The target was a DUF2313 domain-containing protein from Alphaproteobacteria.

Target sequence: MTGFDPDRSGEDEIARLLDEIPLLFKARAFAESLNDPAFFSRLGERLDVREQALARAYLDGLGFPEGEPALLGSWEDAVGVAETLDQNPAAWEAEEMLRAALTARVLERLDEEALNAAYALVQSRIGEHARDAAEASAAMDDMYDEDVVNAAAGGLVQAAHGAVLVLLAEAEDEDPPHPFLARWRLFVRGRWPVAVSGASYNIL

Starting minibinder sequence: MRRRLTDEEVLAAQREVVRELRARGLPVGAFESFLMAFFFFARDFLGLSSPEEVMSFARVYLRFFYSFFRRRR

All structures and outcomes described here were predicted by a model, and none was checked by experiment.

## Variant 1: positions 34 and 65

The binder first received two replacements, phenylalanine 34 to threonine and phenylalanine 65 to glutamine. Phe34, in helix 2, had rested against the target's Arg99, Tyr119, Gln158, His161 and Gly162, and Phe65, in helix 3, against its Ala151, Gly155 and Trp192.

The variant ranked better than the start and became the running best. Thr34 kept only target Tyr119, and Gln65 just grazed target Val194 and Ala195. Lost contacts did not explain a gain; one ring may have fitted awkwardly, but neither replacement was tried alone.

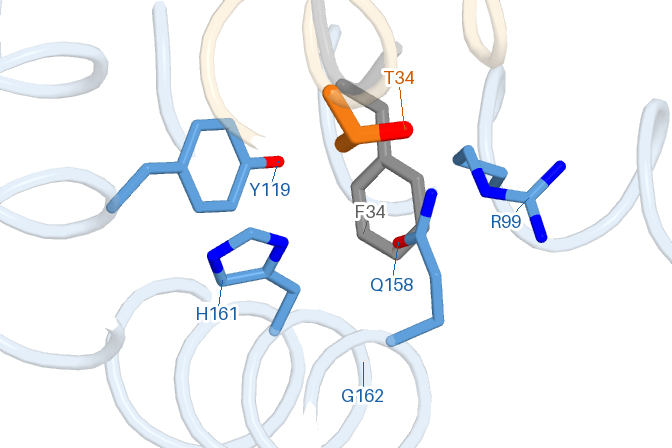
Phenylalanine 34 to threonine near target Arg99, Tyr119, Gln158 and His161, with the old side chain gray, the new one orange and target residues blue. Dashes in these pictures mark polar contacts in a single prediction; the text goes by what most predictions agree on, which may be fewer bonds.

## Variant 2: positions 30 and 41

Alanine 30 to glutamate was paired with phenylalanine 41 to asparagine, both in binder helix 2. Ala30 had touched target Arg99 and Ala100 and made a backbone hydrogen bond to Glu96. Phe41 had covered target Gln123, Gly127, Ala153 and Val157.

This pair scored far below the running best, and the model could not place the binder reliably. Glycine and alanine leave room on a helix surface for a large ring, which a small, polar asparagine probably could not replace. Glu30 may also have contributed.

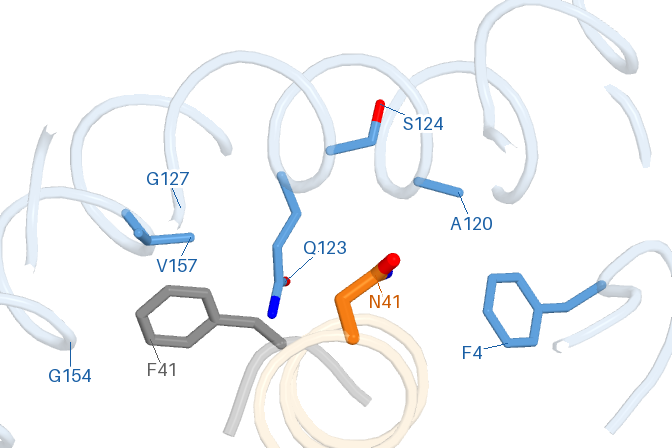
Phenylalanine 41 to asparagine, with target Gln123, Gly127, Gly154 and Val157.

## Variant 3: position 67

The next replacement was serine 67 to glycine, in the loop just after binder helix 3. The serine had only brushed target Ala82, Thr84, Asp86 and Gln87.

The variant ranked far better and was carried forward. Gly67 itself made little contact, but binder Leu26, Phe57 and Tyr61 now reached target Pro89, Gly154 and Gly155, respectively, while other contacts lapsed. Glycine adopts backbone angles that are difficult for other residues, so it may have eased the turn out of the helix and let the binder settle.

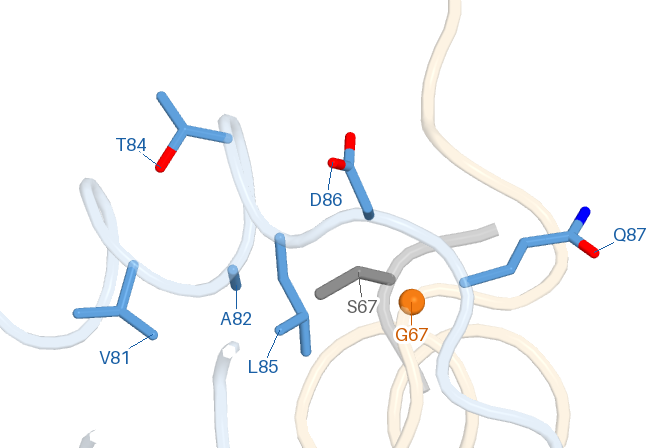
Serine 67 to glycine, beside target Ala82, Thr84, Leu85, Asp86 and Gln87.

## Variant 4: position 46

In binder helix 2, the replacement was leucine 46 to aspartate. The leucine had lain against target Arg131 and Asn150.

By the model, this variant was far less likely to bind than the running best. Asp46 formed a salt bridge with target Arg131 but lost Asn150, and binder Phe57 and Phe68 also lost contacts. Arginine offers a hydrocarbon stem as well as a charge, and the new ion pair probably could not repay the lost nonpolar contact and the cost of stripping water from a carboxylate.

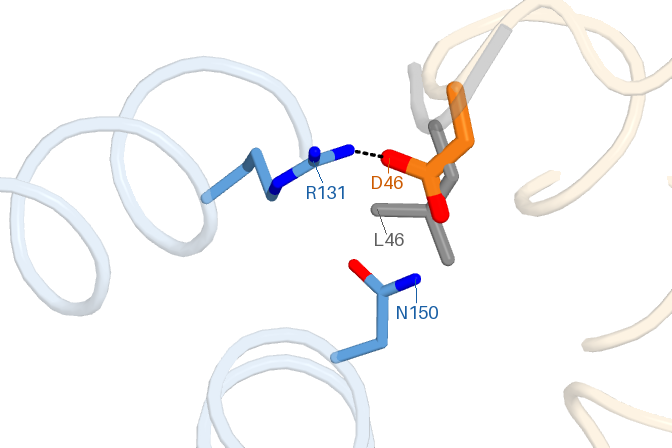
Leucine 46 to aspartate, with target Arg131 and Asn150.

## Variant 5: positions 24, 46 and 70

This variant combined arginine 24 to proline, leucine 46 to alanine and arginine 70 to lysine. Arg24, in binder helix 1, had skimmed target Gln87, and Leu46 had met target Arg131 and Asn150. Arg70, in the final loop, had hydrogen-bonded to the backbone of target Leu85 and formed a salt bridge with Asp86.

The combination ranked worse and was dropped. Pro24 had no stable contact, Ala46 hardly reached target Asn150, and Lys70 bonded to the backbone of target Glu83 and Leu85 without the salt bridge. Proline's tendency to break helices, the smaller side chain at 46 or the lost charge pair could each have been responsible.

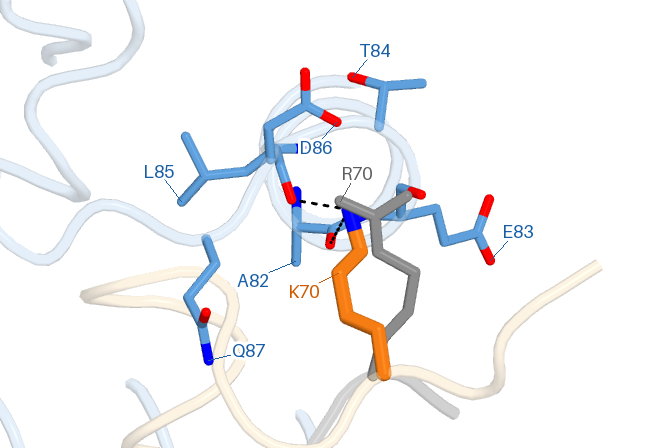
Arginine 70 to lysine, alongside target Glu83, Leu85 and Asp86.

## Variant 6: positions 34, 37 and 38

Three replacements fell close together on binder helix 2: threonine 34 to glutamate, alanine 37 to phenylalanine and phenylalanine 38 to glutamine. On the target, Thr34 had touched Tyr119, Ala37 had scarcely reached Tyr119, Gln123 and His161, and Phe38 had contacted Gly154 and Gln158.

The variant scored above the running best and took its place. Phe37 spread across target Asn116, Tyr119, Ala120, Gln123 and His161. Glu34 hydrogen-bonded to target His161, Gln38 to the backbone of target Gly154, and binder Tyr61 to target Gln158. In effect, a ring moved to an underfilled spot while polar groups found partners nearby. That was a plausible source of the gain, though no single replacement could be credited.

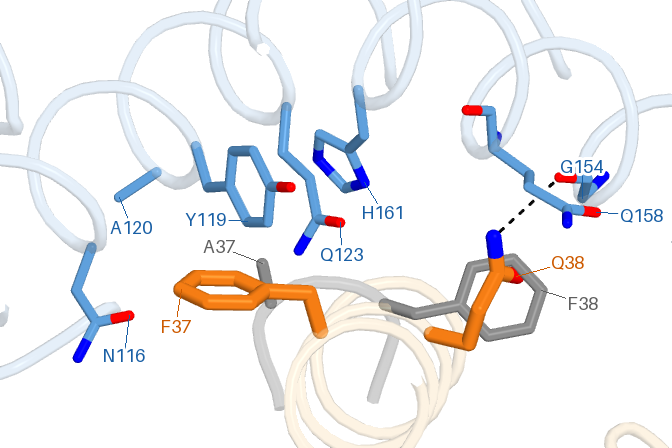
Alanine 37 to phenylalanine and phenylalanine 38 to glutamine, among target Tyr119, Gln123, Gly154, Gln158 and His161.

## Variant 7: position 71

Near the binder's C-terminus came arginine 71 to lysine. The arginine had formed a salt bridge with target Glu83.

The replacement was predicted to be neutral and was not kept. Lys71 found no lasting partner, suggesting that this salt bridge was worth little, as is common for charge pairs on flexible tails.

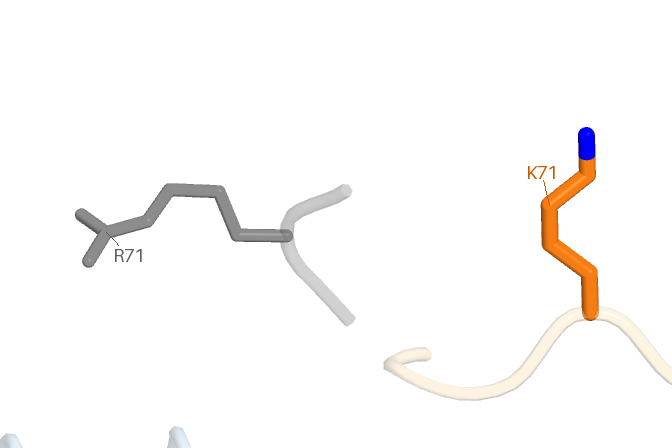
Arginine 71 to lysine, with the old binder laid onto the new pose and no target residue near enough to draw.

## Variant 8: positions 34 and 36

Glutamate 34 to aspartate was combined with methionine 36 to arginine in binder helix 2. Glu34 had touched target Gln158 and hydrogen-bonded to His161, while Met36 had leaned on target Met1.

The variant ranked about level with the running best, which stayed. The shorter Asp34 contacted target Arg99 instead, and Arg36 only grazed target Met1. The bond to target His161 therefore seemed dispensable, although new contacts from binder Pro27, Ala30 and Phe31 may have offset its loss.

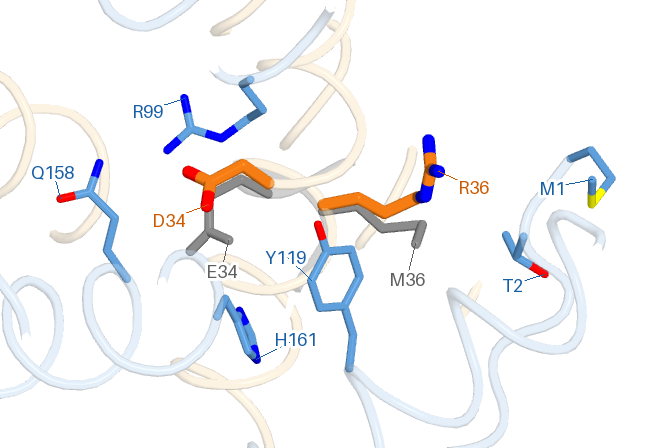
Glutamate 34 to aspartate and methionine 36 to arginine, with target Met1, Arg99, Gln158 and His161.

## Variant 9: position 41

The sole replacement here was phenylalanine 41 to glutamate. The binder's ring had spanned two target helices, touching Gln123 and Gly127 on one and Ala153, Gly154 and Val157 on the other.

It was predicted to be strongly deleterious, and no dependable arrangement of the complex emerged. A carboxylate probably suited this uncharged patch poorly. The result also suggested that losing the ring could have been enough to account for variant 2.

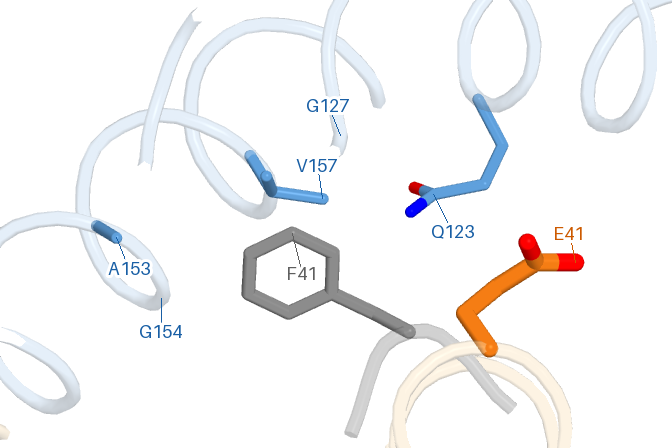
Phenylalanine 41 to glutamate, facing target Gln123, Gly127, Ala153, Gly154 and Val157.

## Variant 10: position 60

In binder helix 3, valine 60 to alanine shortened a side chain that had touched target Asp147.

The variant scored about the same as the running best and was set aside. Ala60 still reached target Asp147, and binder Ser56 gained a hydrogen bond to that residue. Valine's extra methyl groups apparently added little beside this charged partner.

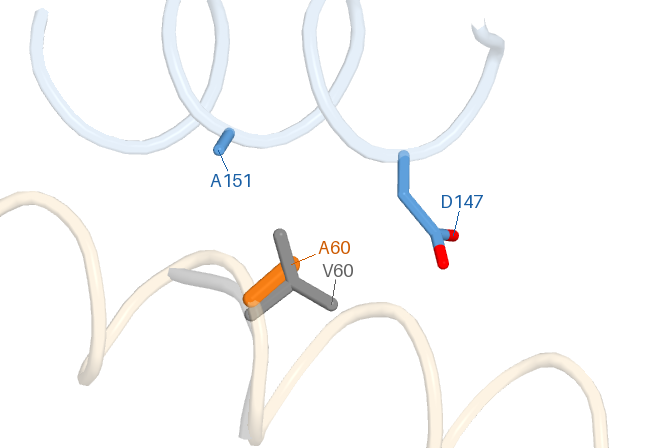
Valine 60 to alanine, near target Asp147 and Ala151.

## Variant 11: position 46

Leucine 46 to aspartate came up again, now in the binder from variant 6. The leucine had still been resting on target Arg131 and Asn150.

The variant ranked far worse, and this time the model gave no trustworthy binding geometry. The same outcome in two backgrounds strengthened the inference that this site favored a nonpolar side chain over a complementary charge.

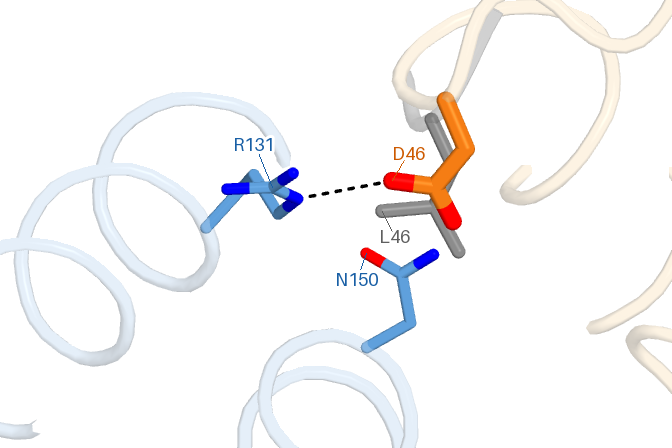
Leucine 46 to aspartate, next to target Arg131 and Asn150.

## Variant 12: positions 30 and 68

Alanine 30 to histidine accompanied phenylalanine 68 to tyrosine. Binder Ala30 had touched target Arg99 and made a backbone hydrogen bond to Glu96. Phe68, in the binder's final loop, had contacted target Gln87 and Trp92.

By the model, binding was about as likely as before, so the running best stood. His30 kept the backbone bond and extended to target Ala100 and Thr103, whereas Tyr68 retained only target Gln87. Either both sites were tolerant, or a gain and a loss cancelled.

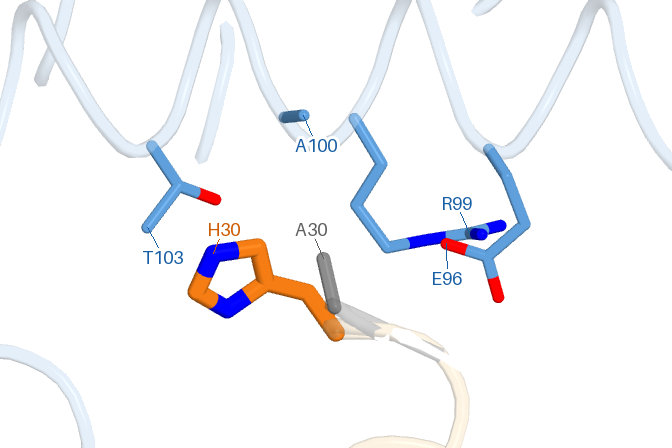
Alanine 30 to histidine, with target Glu96, Arg99, Ala100 and Thr103.

## Variant 13: position 37

Phenylalanine 37 to tryptophan enlarged the binder ring that had covered target Asn116, Tyr119, Ala120, Gln123 and His161.

The ranking was essentially unchanged, and phenylalanine stayed. Trp37 occupied much the same surface and reached target Phe4, while binder Glu34 no longer nestled against target His161. The site seemed to accept either ring without rewarding extra size.

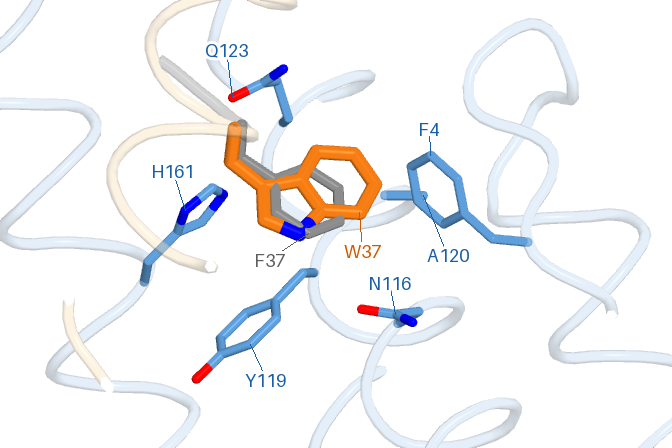
Phenylalanine 37 to tryptophan, among target Phe4, Asn116, Tyr119, Ala120 and His161.

## Variant 14: positions 4 and 26

Two binder loop replacements came together, arginine 4 to lysine and leucine 26 to tyrosine. Arg4 had formed a salt bridge with target Asp7, and Leu26 had sat against target Pro89 and Trp92.

The pair was predicted to be neutral and was not carried forward. Neither new residue held a consistent contact. The old contacts were probably minor, perhaps because target Trp92 had other binder partners, including Leu21 and Phe31.

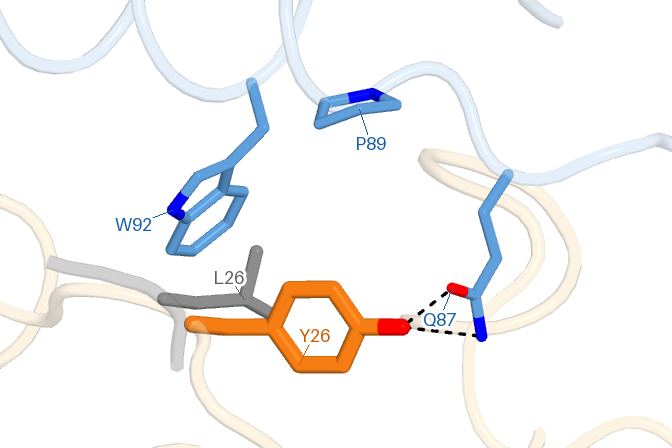
Leucine 26 to tyrosine, near target Gln87, Pro89 and Trp92.

## Variant 15: position 71

The replacement arginine 71 to histidine altered the binder tail residue that had paired with target Glu83.

It scored on a par with the running best, which was retained. Like lysine before it, histidine made no persistent contact, again implying that the salt bridge mattered little.

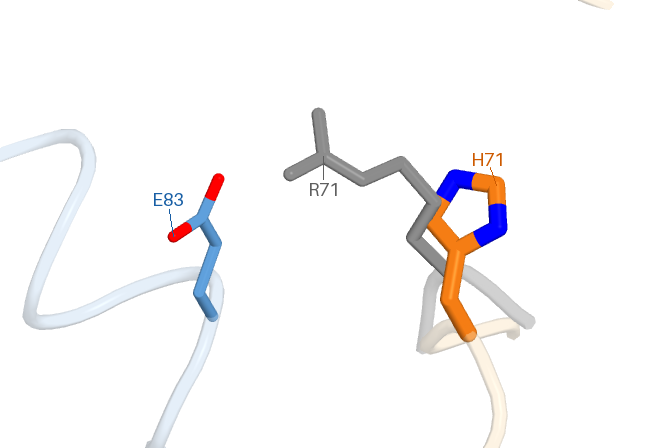
Arginine 71 to histidine, with target Glu83.

## Variant 16: position 40

In binder helix 2, phenylalanine 40 to tryptophan changed a ring that had touched target Pro6.

The variant ranked about the same and was not adopted. Trp40 met target Phe4 instead, and binder Gln65 gained a hydrogen bond to target Gln158. Trading partners along the target's N-terminal loop apparently offered no net advantage.

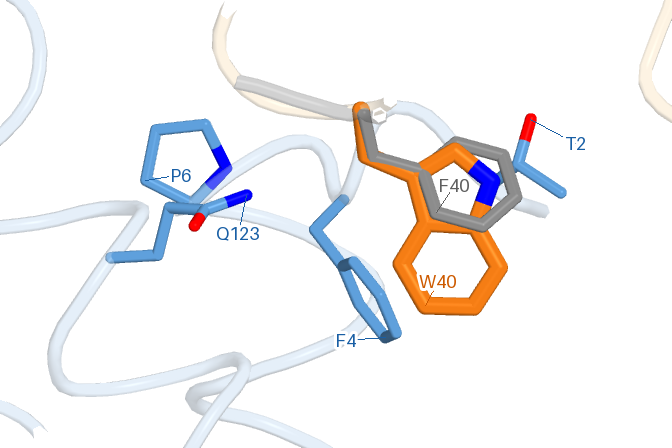
Phenylalanine 40 to tryptophan, beside target Thr2, Phe4, Pro6 and Gln123.

## The overall best design

Variant 6 was the overall best and ranked far better than the start, with a confidently predicted interface. It differed from the starting binder by carrying Glu34, Phe37, Gln38, Gln65 and Gly67.

Final sequence: MRRRLTDEEVLAAQREVVRELRARGLPVGAFESELMFQFFFARDFLGLSSPEEVMSFARVYLRFQYGFFRRRR

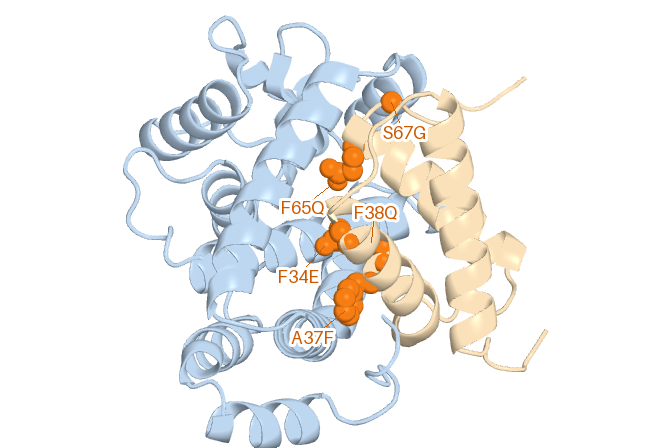
The whole final complex, with the target pale blue, the binder pale orange and side chains that differ from the start as orange spheres.

## What the predictions favored

The predictions favored large nonpolar side chains at two positions on binder helix 2: Phe41, over target Gly127, Ala153, Gly154 and Val157, and Leu46, against target Arg131 and Asn150. They also favored glycine at binder position 67 and, as a group, an aromatic ring at 37 with polar residues at 34 and 38.

Other modelled contacts were extensive but never directly tested. Binder Phe31 and Tyr66 met target Trp92, the binder backbone at 29 to 31 hydrogen-bonded to target Glu96, and binder Phe64 occupied a nonpolar patch including target Val79, Val148 and Trp192.

Larger rings at binder positions 37 and 40 brought no predicted benefit, and positions 60 and 71 tolerated the replacements tried. The predictions argued most strongly against exchanging binder Phe41 for a charged or small polar residue, and against aspartate at 46, even where it could form a salt bridge.